Engineer: An arginine on a loop, just past the end of a strand, marks this site on uracil phosphoribosyltransferase from Aeropyrum pernix. The binder is a nanobody, numbered sequentially rather than by an antibody scheme.

The target is: MVAAVRVIGGETPLARYVLKVLRDRTTGFPEFRRYVRIAGSILAVYIAGELGWVEEEVETPLGAKAKELAPAGPVYLVGILGASLPMVEGFASMMPEARIALVAARRVEEPGRLKIEVYYSRLPRMFDGPAVVLDPMLATGKTVAEAVRLARDRGASKVVIGSIIASRQGVEYISSLYGDTPIYTLALDPELDENYFIVPGLGDAGDRALGVEP

The starting nanobody is: EVQLVESGGGLVQPGGSLRLSCAASHFTFSAYRMSWVRQAPGKGLEWIGRITSGGSTDYNPSLKSLVTISRDNSKNTLYLQMNSLRAEDTATYYCARTYEWDTVLNGKTTQWEMYSYWGQGTTVTVSS

Backbone model:
């Protein structure tokens, strides 16, 4: 089964404009953070189609009735701590009743392999609605895969991944583990470097979003 | 503003049955988990059970054989059916909109539960 990857940069010029700002080495941290938030909002527009909706009737100030849509149930955002903070906020601004869960991971030294450890999480006891895993950079996919596993272990039957930039390697890794998990990203880049940075990428999303100067 | 109004309490003889209702308004009831809790005179709060938006239930093990929680999303109403009532079931019964989450730090889990909105309660007295 081929994983469903949707590259938003091919669907709207607004995504390409956001990428221009984020990729540009001269973009300072306040503007970088702002555009990470905007990227999160764009992802919400596109990922909304994966979520469940029900019709609701509302009354307008004119006294007239209209049928519109509301979420079918709870929606959960799973932020991978660091650079995802503004992204999560941007997504949540489009769906204000979404619940926010948090995952923090670190790289663990092992000979000959990249290993990650989730050392902190704050998760609903049960995901009784869809979960959206948000990480600005889907590089090796290992941290995202752990977040997907944690959500599934707690009952999430539907998981969607949102990123700003995904690597081909990261997409293939997720597909090998979770072939039924859609991936939405603004861009899909071809490579990782020797330090597992996405190339051409945008540098260190965490440092650039959170005001850590190199 | 979220509103939850319990009803159906009253005096009942031991061994009797009672069905409590909770009318929900000013939020999308069908999207939320709901709980029943009770407080006997002079005691702390006791969790009765929870029902998810999709209708799955989970109960306090000590009460599981005596209670059934259901919901009718088309009527925005939550129900608690109680059977074989005993004097110790005398309490004020509350419905609540609830959230449960866990914090895990270095493998250690702390469990959290919050009742973000709840009603004024309805009183059940079981007396011969």
């Amino acid at each position: 089964m081929v994983a469903a990857v949707r590259v938003i940069g091919g669907e709207t010029p607004l995504a390409r404009y956001v990428l221009k700002v984020l990729r540009d080495r001269t973009t300072g941290f306040p503007e970088f953070r702002r555009y990470v938030r905007i990227a999160g909002s764009i992802l919400a527009v596109y990922i909304a189609g994966e979520l469940g909706w029900v019709e609701e009737e509302v009354e307008t100030p004119l006294g007239a009735k209209a049928k519109e849509l509301a979420p079918a149930g709870p929606v959960y955002l799973v932020g991978i701590l660091g650079a995802s903070l503004p992204m999560v906020e941007g997504f949540a601004s489009m769906m204000p009743e979404a619940r926010i869960a948090l995952v923090a991971a670190r790289r663990v030294e092992e000979p000959g392999r990249l290993k990650i450890e989730v050392y902190y999480s704050r998760l609903p006891r049960m995901f009784d609605g869809p979960a959206v895993v948000l990480d600005p950079m889907l590089a090796t996919g290992k941290t995202v895969a752990e977040a997907v596993r944690l959500a599934r272990d707690r009952g999430a039957s539907k998981v969607v991944i949102g990123s700003i930039i995904a690597s081909r390697q990261g997409v293939e890794y997720i597909s090998s583990l979770y072939g039924d998990t859609p991936i939405y990203t603004l861009a899909l880049d071809p490579e990782l470097d020797e330090n597992y940075f996405i190339v051409p990428g945008l540098g260190d999303a965490g440092d650039r979003a959170l005001g850590v100067e190199p | 503003e979220v509103q939850l109004v319990e009803s159906g309490g009253g005096l009942v003889q031991p061994g009797g049955s009672l069905r409590l209702s909770c009318a929900a308004s000013h939020f999308t009831f069908s999207a939320y988990r709901m709980s029943w809790v009770r407080q006997a005179p002079g005691k702390g709060l006791e969790w009765i059970g929870r029902i998810t938006s999709g209708g799955s239930t989970d109960y306090n093990p000590s009460l599981k054989s005596l209670v059934t929680i259901s919901r009718d999303n088309s009527k925005n109403t939550l129900y608690l059916q109680m059977n074989s009532l005993r004097a110790e079931d005398t309490a004020t019964y509350y419905c609540a909109r609830t959230y449960e989450w866990d914090t895990v730090l270095n493998g250690k889990t702390t469990q959290w539960e919050m009742y973000s909105y709840w009603g004024q309660g309805t009183t059940v007295t079981v007396s011969s």

Analyst: However plausible they sound, all the structures and binding effects here are computed, not measured.

Engineer: What does V104T+N106E+Q111E do in the binder's CDR3?

Analyst: Predicted affinity rises, and this becomes the incumbent. The start cannot be placed reliably on the target. Now binder T104 and E106 form backbone hydrogen bonds with target strand residues S121 and Y119, while E106 and E111 form salt bridges with target R106 and R125. Complementary charge probably helps, though no single mutation can take the credit.

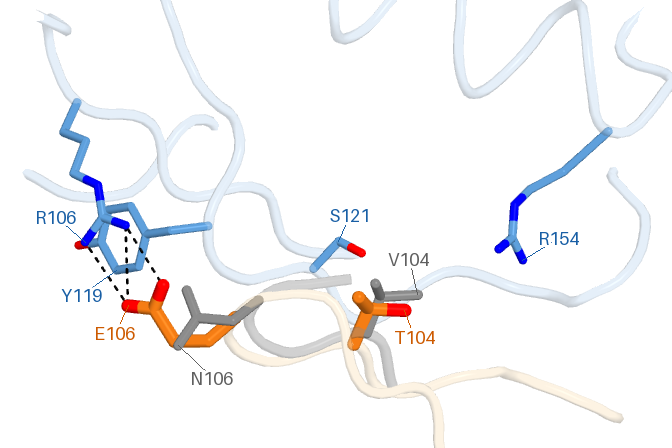
V104T and N106E are shown with target R106, Y119, S121 and R154, with old side chains gray, new ones orange and target residues blue. Here and below, any dashes link polar atoms that lie close in one sampled model; the text goes by what most predictions agree on, which may be fewer bonds.

Engineer: And S116N, further along CDR3?

Analyst: That design is expected to be a much weaker binder. The serine has no stable target contact, yet with asparagine the whole placement becomes uncertain. The contacts don't explain why.

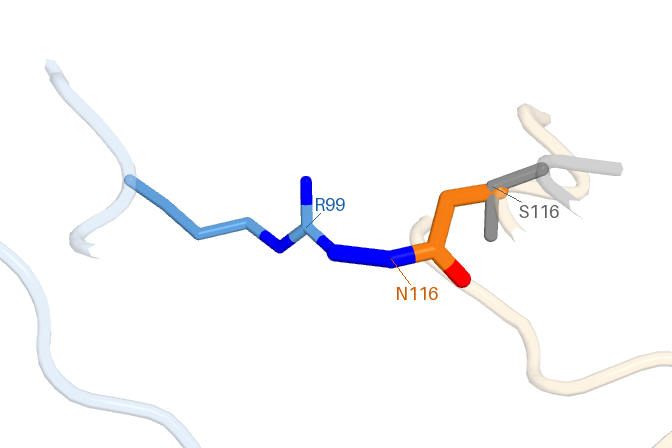
S116N is shown with target R99.

Engineer: What about D102F in the same loop?

Analyst: Predicted affinity falls sharply. Binder D102 forms salt bridges with target R125 and R154, plus a backbone hydrogen bond with target L123. With phenylalanine, no dependable complex emerges, probably because a bulky, neutral ring cannot replace an acid between two arginines.

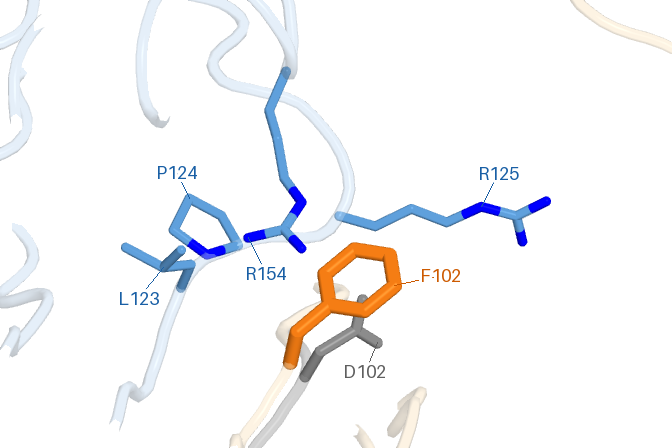
D102F is shown with target L123, P124, R125 and R154.

Engineer: How does L105A+E111Q fare?

Analyst: It is expected to bind far more weakly. In the incumbent, L105 rests against target Y120, and E111 lies along target R125 and pairs with its charge. The mutations remove hydrophobic bulk and a negative charge, and the binding mode is unresolved. Either loss could be responsible.

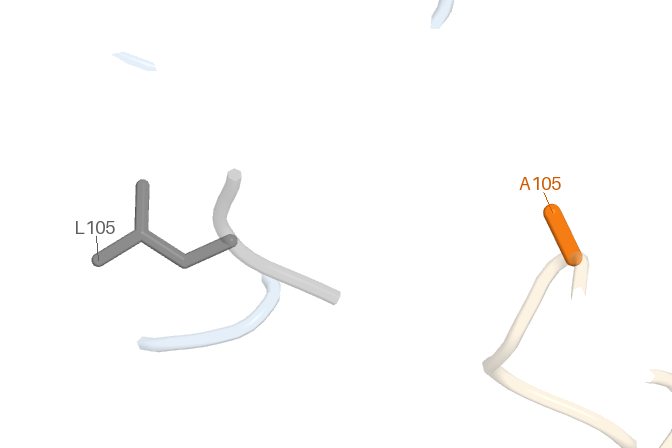
L105A is shown with the old binder laid onto the new pose and no target residue near enough to draw.

Engineer: And E106Q+E111Q?

Analyst: Predicted affinity drops steeply. Glutamine keeps roughly the shape of each glutamate but cannot form their salt bridges with target R106 and R125, and the nanobody has no clear placement. Charge seems to matter, but E111Q never appears alone, so its share is unknown.

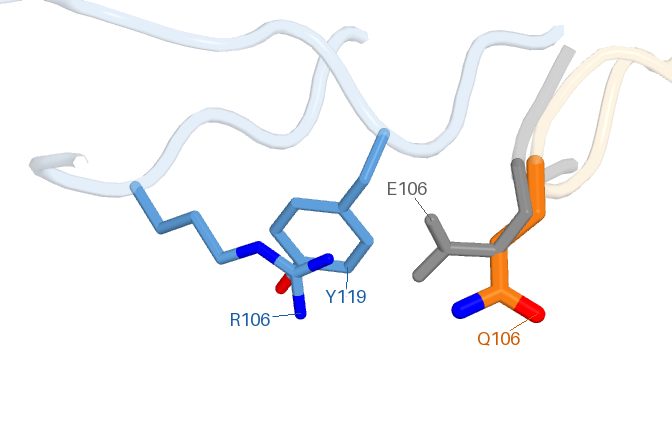
E106Q is shown with target R106 and Y119.

Engineer: What happens with S116D?

Analyst: This is expected to be a stronger binder and becomes the incumbent. Where serine has no lasting partner, aspartate forms a salt bridge with target R99. Binder T28 and D102 also gain packing against target A72 and R125. Since the similarly sized asparagine fares so poorly, charge is the likely benefit.

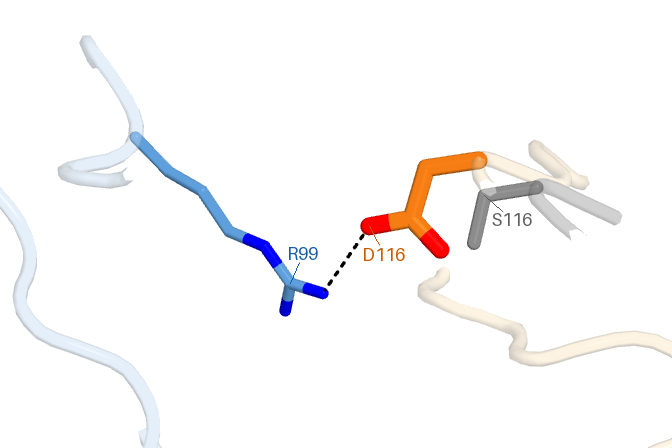
S116D is shown with target R99.

Engineer: With D116 carried forward, what does E106V do?

Analyst: Predicted affinity falls. Valine keeps the backbone hydrogen bond with target Y119 and avoids the nearby like charge of target E117, but loses the salt bridge with target R106. New contacts from binder R33 and Y99 do not make up the difference. On balance, an acid seems useful here.

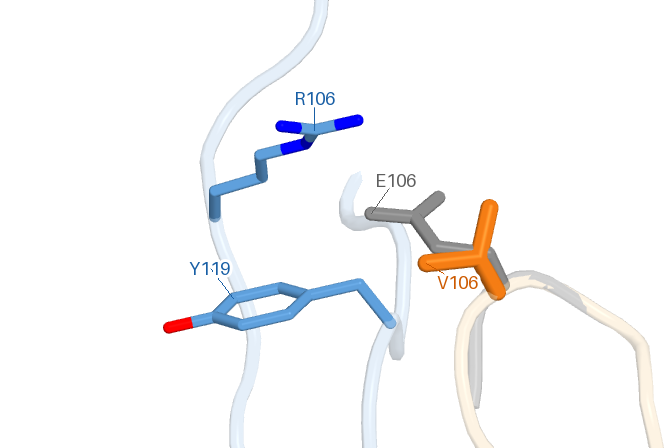
E106V is shown with target R106 and Y119.

Engineer: What about A31K, over in CDR1?

Analyst: A much weaker binder is expected. The alanine just grazes target loop residues A72, G73, P74 and D128, while lysine brushes only D128. Binder R33 loses its salt bridge with that aspartate, and binder W101 loses contact with target A101, although binder H26 and T28 form new interactions. The long side chain may disturb the surrounding fit.

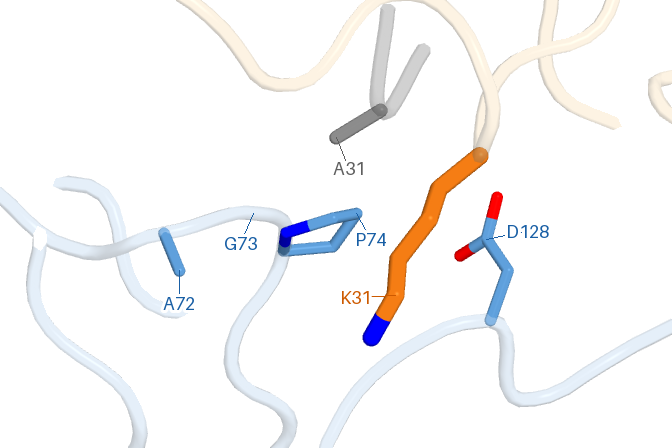
A31K is shown with target A72, G73, P74 and D128.

Engineer: Back in CDR3, how does M114Y do?

Analyst: Predicted affinity is about unchanged, so the incumbent stays. Methionine only skims target R122, whereas tyrosine hydrogen-bonds to it. However, binder R33 loses its bridge to target D128, and binder D102 its packing against target R125. The gain and losses may cancel.

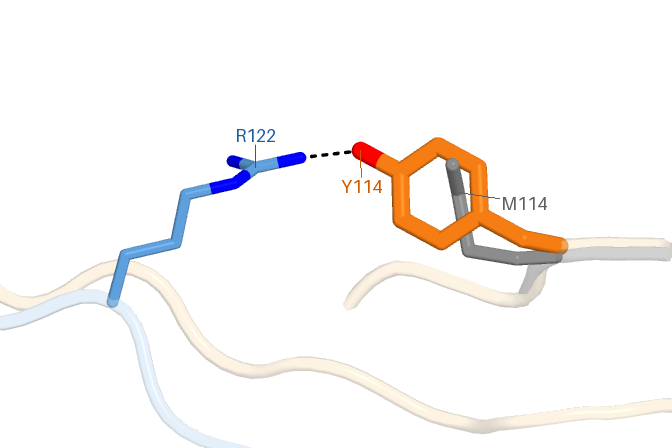
M114Y is shown with target R122.

Engineer: And W101V?

Analyst: There is a large fall in predicted affinity. This CDR3 tryptophan nestles among target Y76, R99, I100, A101, R122, L123 and P124. Valine is hydrophobic too, but presumably too small to cover that surface, and the complex can no longer be modelled with confidence.

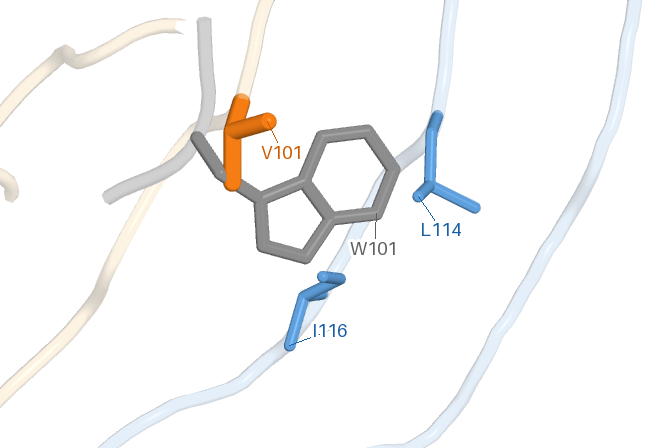
W101V is shown with target L114 and I116, with the old binder laid onto the new pose.

Engineer: What does M114E give?

Analyst: Predicted affinity rises, making this the incumbent. In place of methionine's faint contact with target R122, glutamate forms a salt bridge with target R99, joining binder D116. Binder Y32 gains a hydrogen bond to the backbone of target G73, and binder Y99 and W112 settle against target Y76 and R122. An acid appears to suit this basic patch better than either neutral residue.

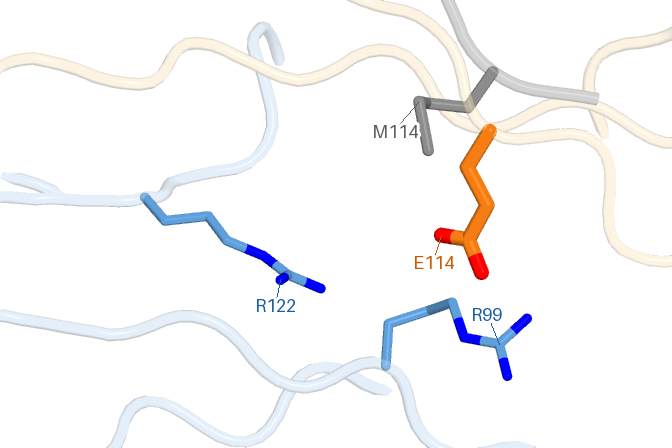
M114E is shown with target R99 and R122.

Engineer: How about T28I+R33H+Y99V, spanning CDR1 and CDR3?

Analyst: It is expected to be a weaker binder. Isoleucine keeps the contact with target A72 and adds V54. But histidine makes a hydrogen bond with target D128 in place of a salt bridge, and valine retains target R99 while giving up the tyrosine's contacts with P74 and Y76. Binder E114 also switches its bridge from target R99 to R122. The losses plausibly dominate, though the mutations can't be separated.

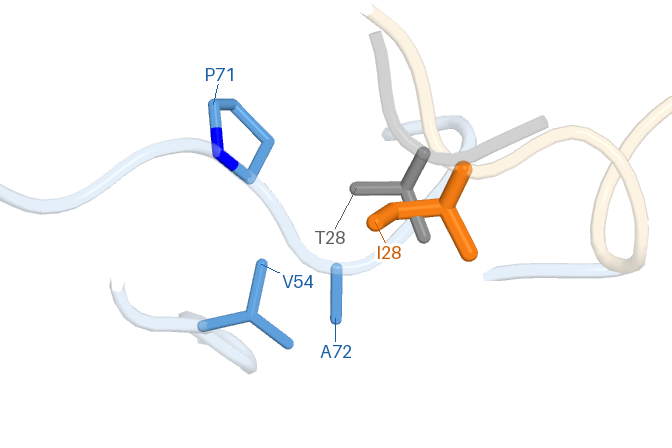
T28I is shown with target V54, P71 and A72.

Engineer: And T103F+E106D+Y117N, all in CDR3?

Analyst: Predicted affinity holds roughly level, and the incumbent remains. Phenylalanine lies against target Y120 as threonine does. Aspartate keeps the backbone bond with target Y119, but neither bridges to target R106 nor sits close to target E117. Asparagine drops the tyrosine's hydrogen bond with target E97, while binder D116 gains packing against target R99. The lost contacts may be dispensable or offset.

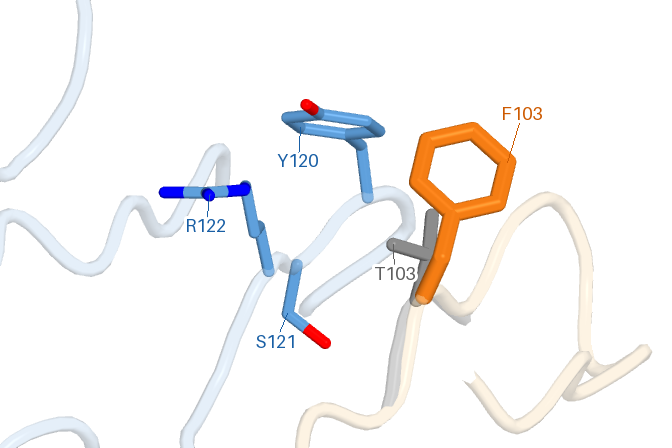
T103F is shown with target Y120, S121 and R122.

Engineer: What comes of Y32S+D102E+Y117N?

Analyst: Predicted affinity falls a long way. Serine loses the CDR1 tyrosine's hold on target G73 and P74. The longer acid at binder position 102 keeps its bonds with target L123 and R154, but touches R125 without a salt bridge. Asparagine again loses target E97. Binder R33 and R97 lose their bridges too, although binder E111 regains one with target R125. Y117N also appears in the previous, level design, which casts suspicion on the other two mutations without isolating either.

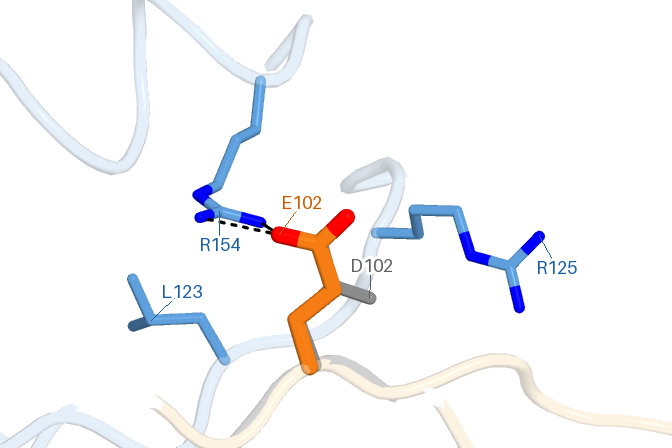
D102E is shown with target L123, R125 and R154.

Engineer: Which design ranks highest overall?

Analyst: The one carrying V104T+N106E+Q111E+M114E+S116D. It is expected to be a far stronger binder than the start, and its interface is modelled with confidence.

Its sequence is: EVQLVESGGGLVQPGGSLRLSCAASHFTFSAYRMSWVRQAPGKGLEWIGRITSGGSTDYNPSLKSLVTISRDNSKNTLYLQMNSLRAEDTATYYCARTYEWDTTLEGKTTEWEEYDYWGQGTTVTVSS

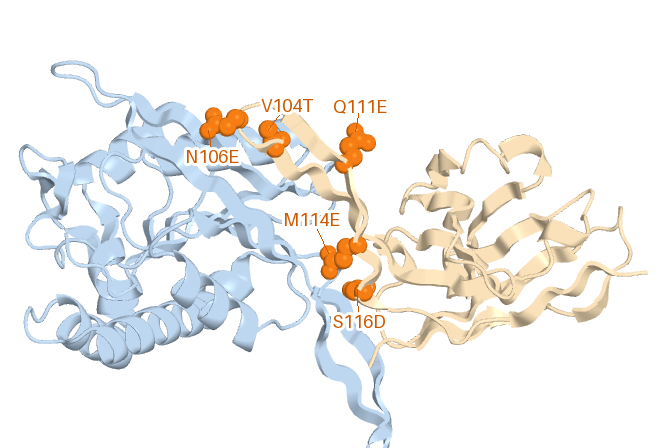
The whole final complex is shown with the target pale blue, the binder pale orange and side chains that differ from the start as orange spheres.

Engineer: So what does this target want from a binder?

Analyst: The predictions favor an acidic CDR3 around a large aromatic anchor, W101. The loop's backbone pairs with target Y119, S121, L123 and R125, while its acids meet arginines: D102 between target R125 and R154, E106 near target R106, and E114 and D116 at target R99. Combined mutations suggest, less firmly, keeping binder Y32, Y99 and L105 for packing, and R33 and E111 for charge.

They disfavor shrinking the anchor, swapping the acids at binder 102 or 106 for hydrophobic residues, placing asparagine at 116, or replacing the small alanine at 31 with lysine.